Designing a nanobody against EthD

An arginine projects from a helix on our target, with a second arginine one turn away and hydrophobic side chains close by. The protein is the ethyl tert-butyl ether degradation protein EthD from Comamonadaceae, and our binder is a nanobody. Nothing here is measured: the structures are modelled, and the effect of each swap is inferred from a prediction of the interface.

The target: MTRYASMVLANPVPGREDAFNDWYTHVHIPDVLTIDGIVAATRYRLVAQRGGDPAIAGFSYLTIYEIETDDLRRVFRTLVARMGTALMPMSDAIAPERAFYDWEVLGPRVLADRAGVAAAAGARELPDAAVSEESA

The starting nanobody: EVQLVESGGGLVQPGGSLRLSCAASDYISSFDFLGWYRQAPGKGREFVAAIYSDGDILYADSVKGRFTISRDNSKNTVYLQMNSLRAEDTAVYYCAALRFRRLFGPYWGQGTQVTVSS

Backbone model:
């Protein structure tokens, strides 16, 4: 099976943010996770935009679905077929404009190696505040 | 704004056939997804069949082999041919359409009643 991340960008209807978040978290995410191949979901709210890329400007919420499947097309088609059914009721609090991006995972999650970092720093015994390259 | 209007529903005996039609106010070739859904009294809406812009077709297991979805772009119409009808097929049938790139929708029709009764 191949691993993917599906990125969904969305907004609430103006004035409906609480209803949007409640529905999304407590109704929508659980329904989406019943689709075979979708194994996890994490929701995010925009806190800052660094730089001036307007391409995804205008979206305040992101959901990332983790997907493990040998047929990504089936997963997407199942999602579309279920929207608006009893298996996946939609809310009037979500704005209709959305953006979707599917990404293939290139490798495992790489975690910070705090023990290795500490060991390497001790072995070097470099002066800490050398800051000999103070550029800013 | 897109409007979808279903027709062709009615009363039919078990084992009978009906053909549903869905007329669209915009070209059906502009949609990435065209589908049929149904809702029985006291139940939630459920998926029946869909045809995708690449020609791929999906059926619910409960109707596979009995129902056929098709489209006629020149008539701007989506069809659902329903054969070997059963009492459990009794429902209001809805047409739906969706564009993936713009994500406007799904657009829904108002529904057409199908009643399968002896």

We number each chain sequentially, without an antibody scheme. That first arginine is the target's R77, and its neighbour is R73. Both chains have an F100, so listen for whose it is. Swaps are always in the nanobody, and each mutant is built on and compared with the incumbent, the best design so far.

Mutant 1. We begin in CDR2 with D56→R. The aspartate forms salt bridges with the target's R73 and R77 and rests against R77. Predicted affinity falls sharply. No reliable binding mode emerges, probably because a positive charge now faces two others.

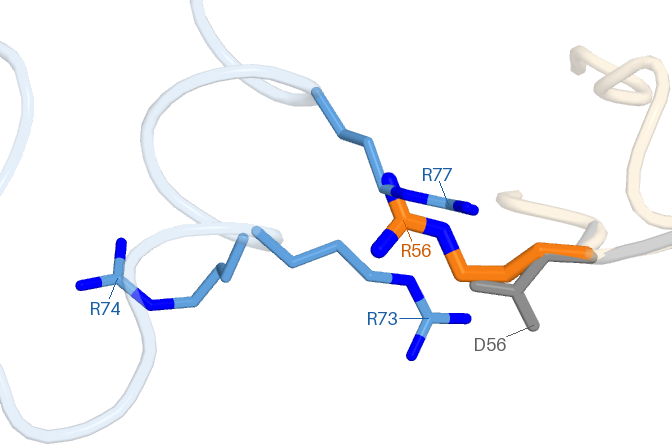
D56→R near the target's R73, R74 and R77, with the old side chain gray, the new one orange and target residues blue. Each close-up shows one of several predicted models, with close polar atoms joined by dashes; the text follows the consensus of the predictions, so the two can differ.

Mutant 2. Next comes F100→V in CDR3, where the ring lies against the target's helical F76 and V80. The predicted effect is strongly negative, and the model cannot place the binder with confidence. Valine is hydrophobic too, but presumably too short to cover this patch.

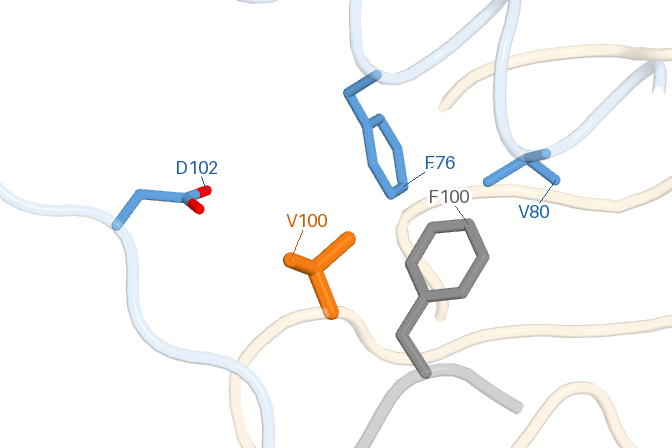
F100→V beside the target's F76 and V80.

Mutant 3. Now we try Y52→N + F100→L + L103→T. Y52, in CDR2, leans on the target's R77 and hydrogen-bonds to its backbone. The binder's F100 covers F76 and V80, while L103 meets the target's strand residues R98 and F100. Computed binding goes far down, leaving no trustworthy complex. Lost hydrophobic surface is a plausible cause, though we cannot single out one swap.

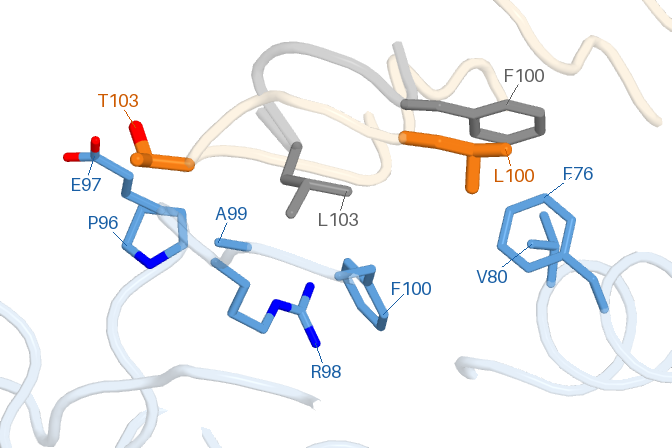
L103→T and F100→L, with the target's F76, V80, R98 and F100.

Mutant 4. Take D54→G + D56→N + F100→Y. Both aspartates pair with the target's R73 and R77, and the phenylalanine contacts F76 and V80. We get a large predicted loss and no dependable geometry. Removing both negative charges could explain it, as could adding a hydroxyl to a hydrophobic contact.

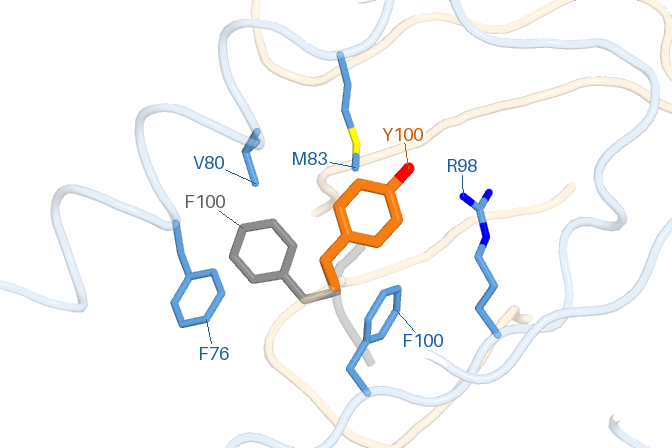
F100→Y among the target's F76, V80 and M83.

Mutant 5. Here is Y52→M + D56→N + L103→I, replacing the tyrosine on the target's R77, an aspartate bridging R73 and R77, and the leuc­ine on its strand. Predicted affinity is essentially unchanged, so the starting design stays. M52 still lies along R77 but loses the hydrogen bond, N56 only grazes the arginines, and I103 brushes P96, E97 and R98. Meanwhile the binder's L58 settles against R77, and its F104 gains contact with M83 and a backbone hydrogen bond to P96. These may offset the losses. In this combination, at least, the charge at 56 is dispensable.

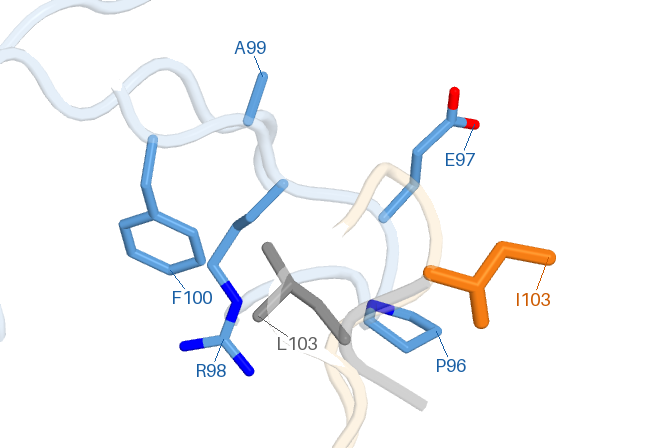
L103→I alongside the target's P96, E97 and R98.

Mutant 6. D54→K replaces the other CDR2 aspartate that pairs with the target's R73 and R77. The swap is predicted to impair binding, and the binder's placement becomes uncertain. As at 56, charge repulsion is the likely reason.

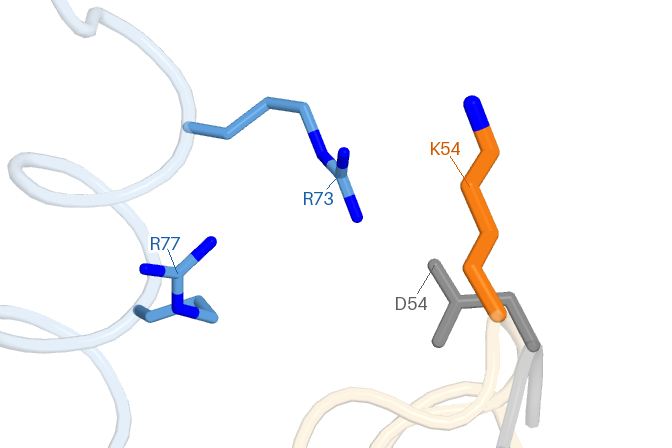
D54→K facing the target's R73 and R77.

Mutant 7. With Y52→K, we exchange the ring that contacts the target's R77 and hydrogen-bonds to its backbone. Predicted affinity falls steeply, with no convincing complex. Methionine was tolerated here alongside other swaps, so I suspect the positive charge more than the missing ring.

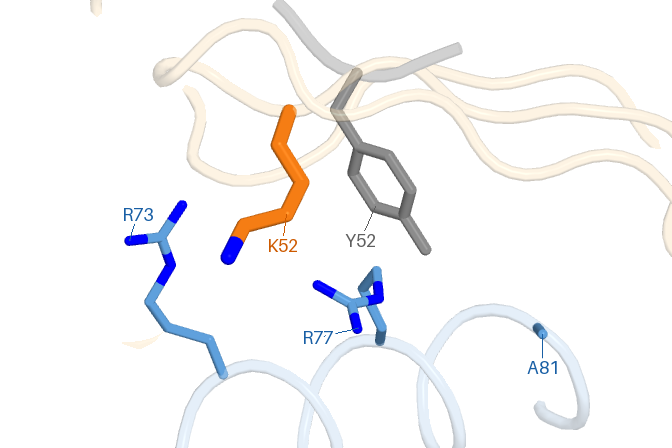
Y52→K near the target's R73, R77 and A81.

Mutant 8. We move along CDR3 to P106→M. The proline makes no consistent contact with the target. Computed binding goes up, and this becomes the incumbent. M106 meets the target's M83. The framework's R45 gains a hydrogen bond to the backbone of G84, the binder's F100 reaches the target's F100, and L103 trades that same ring for E97. The added hydrophobic contact may help, as may freeing the loop from proline.

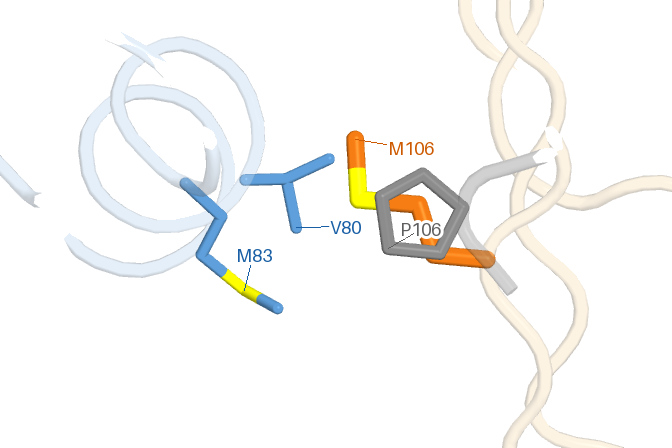
P106→M next to the target's V80 and M83.

Mutant 9. L98→E changes a CDR3 leucine that sits against the target's V80. The predicted loss is large, and the model finds no secure fit. A carboxylate is probably costly to bury against a valine.

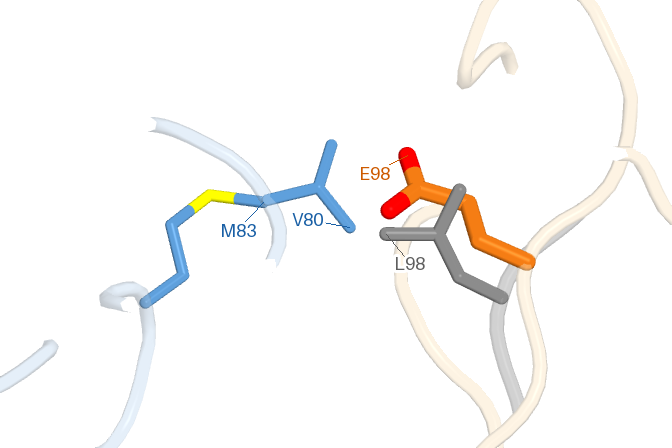
L98→E by the target's V80 and M83.

Mutant 10. Consider L98→P + F100→G + F104→I. In the incumbent, L98 touches the target's V80, the binder's F100 touches F76, V80 and F100, and F104 touches M83, R98 and F100. The predicted effect is negative. The binder shifts, P98 and G100 make no lasting contact, and I104 keeps the strand but loses M83. D56 finds the target's R74, but the framework's Y37 and R45 lose backbone hydrogen bonds to V80 and G84. Together, the swaps seem to strip away too much hydrophobic support.

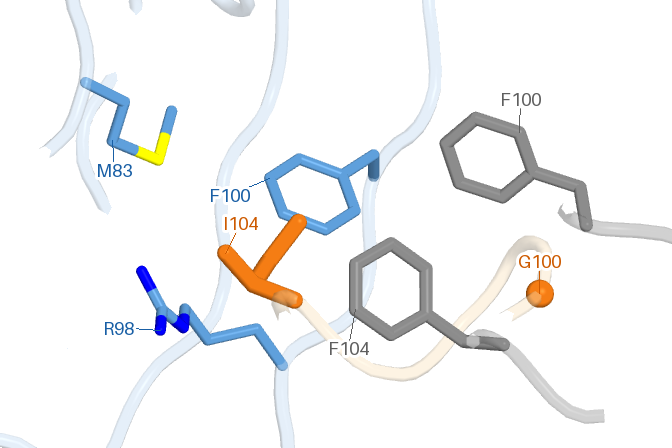
F104→I and F100→G, with the target's M83, R98 and F100.

Mutant 11. F104→W enlarges the ring that contacts the target's M83, R98 and F100. Computed binding holds about level, and the incumbent stays. Tryptophan keeps only R98, and the binder's F100 loses the target's F100. The contacts do not explain why this costs so little.

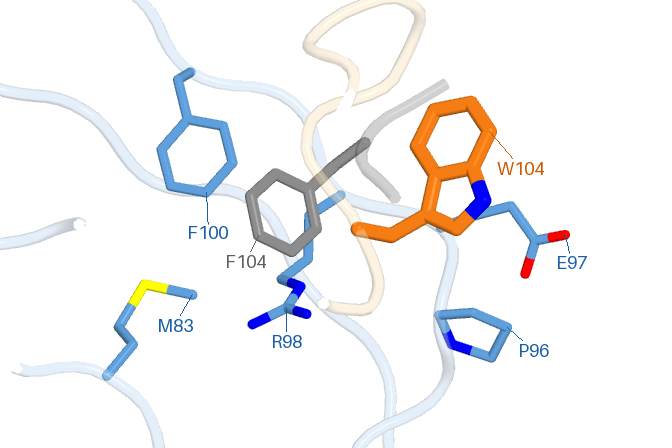
F104→W among the target's M83, R98 and F100.

Mutant 12. In L103→R, the outgoing leucine now rests against the target's E97. Predicted affinity rises, and we carry the arginine forward. It keeps that contact and adds a salt bridge to E97. Positive charge appears to suit this spot because it has an acidic partner.

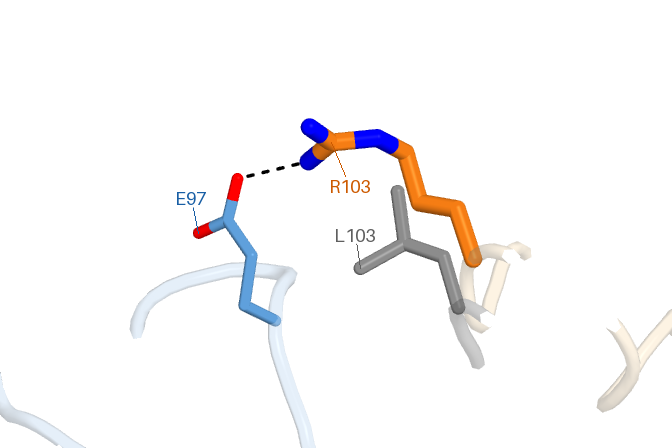
L103→R beside the target's E97.

Mutant 13. G105→I puts a side chain on a CDR3 position with no stable target contact. This is predicted to improve binding, so it joins the incumbent. I105 lies against the target's P96. The binder's R102 gains contact with F59 and hydrogen bonds to the backbones of A57 and R98, although M106 loosens from M83 and the two F100 rings part. Isoleucine may both add surface and steady the loop.

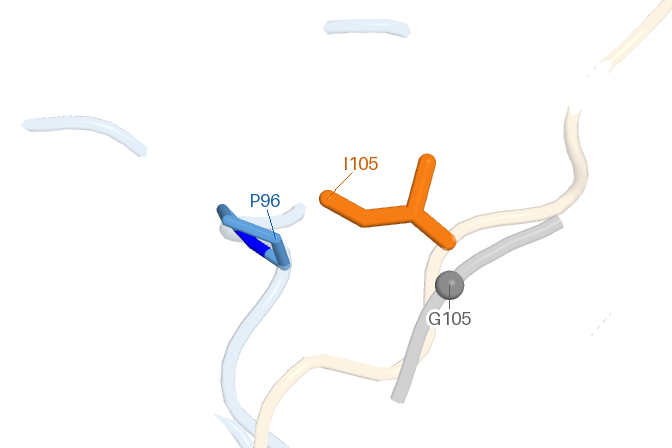
G105→I next to the target's P96.

Mutant 14. Now comes D56→E + R101→E + R103→F. D56 bridges the target's R73 and R77, R101 skims R98, and R103 touches P96 and pairs with E97. Computed binding goes down a long way. E56 retains only R77, E101 has no regular partner, and F103 turns to F59. The binder's F100 also leaves V80. The lost salt bridges are reasonable suspects, but the swaps are not separated.

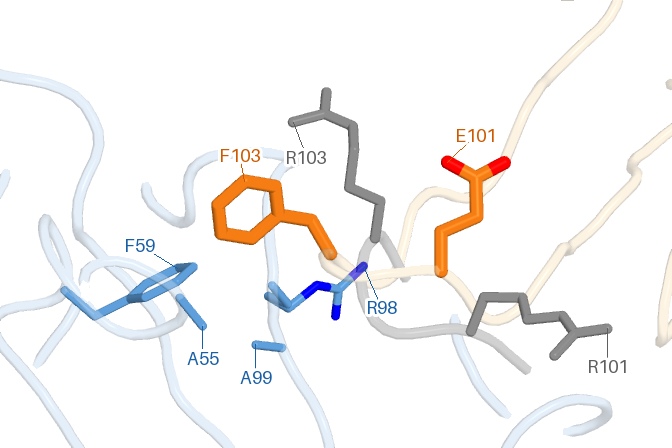
R103→F and R101→E, with the target's A55, F59 and R98.

Mutant 15. We try R103→K + I105→G + M106→P. R103 pairs with the target's E97, both it and I105 touch P96, and M106 lightly contacts V80 and M83. The result is a heavy predicted loss. K103 touches E97 without a salt bridge, G105 makes a backbone hydrogen bond to R98, and P106 has no steady contact. The binder's R102 loses A57 and F59. Two swaps undo earlier predicted gains, so we cannot blame lysine alone.

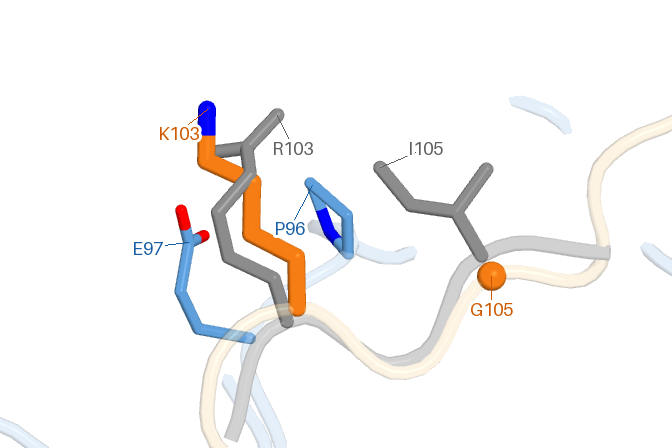
R103→K and I105→G near the target's P96 and E97.

Mutant 16. Take F33→R + I57→T + L58→E. F33, in CDR1, lies on the target's V80 and A81. In CDR2, I57 has no persistent contact, and L58 grazes R77 and A81. We get a predicted gain and keep all three. R33 retains V80, T57 stays uninvolved, and E58 rests against R77. The binder's Y37 gains a hydrogen bond to V80's backbone, and R103 nestles against F59 and E97. Against that, Y52 loses its hydrogen bond, D56 sits less closely on R77, and the binder's F100 leaves V80. Extra negative charge near R77 may help, but no salt bridge appears for E58, and the credit cannot be divided.

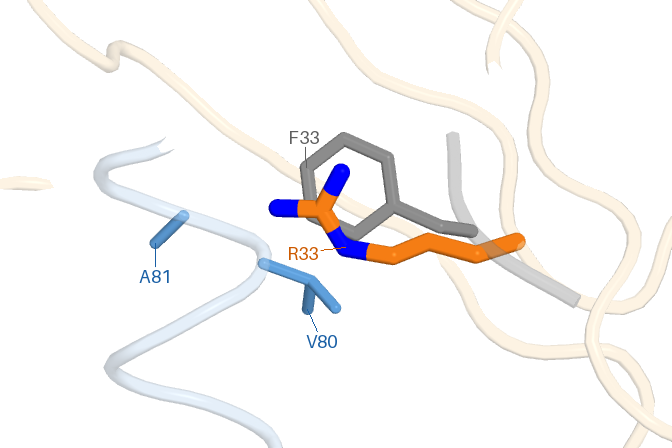
F33→R by the target's V80 and A81.

This is our best design, carrying F33→R + I57→T + L58→E + L103→R + G105→I + P106→M. Its interface is confidently modelled, and its predicted affinity is far above the start's.

The final nanobody: EVQLVESGGGLVQPGGSLRLSCAASDYISSFDRLGWYRQAPGKGREFVAAIYSDGDTEYADSVKGRFTISRDNSKNTVYLQMNSLRAEDTAVYYCAALRFRRRFIMYWGQGTQVTVSS

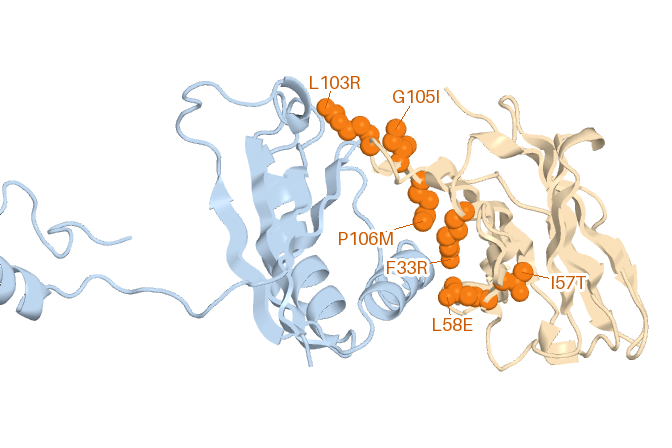
The final complex, with the target pale blue, the binder pale orange and side chains that differ from the start as orange spheres.

So what does this target want? Opposite its R73 and R77, the predictions favor an acidic CDR2, with aspartates at 54 and 56 and an uncharged side chain such as tyrosine at 52. Over its F76, V80 and M83, they favor hydrophobic CDR3 residues: leucine at 98, phenylalanine at 100 and an aromatic at 104. Around its P96 and E97, they favor arginine at 103 and isoleucine at 105, with methionine preferred to proline at 106. The framework's Y37 and R45 hydrogen-bond to the target's backbone in the final model, while R33, T57 and E58 are supported only as a group. The predictions argue against positive charge at 52, 54 or 56, an acid at 98, and shrinking the ring at 100.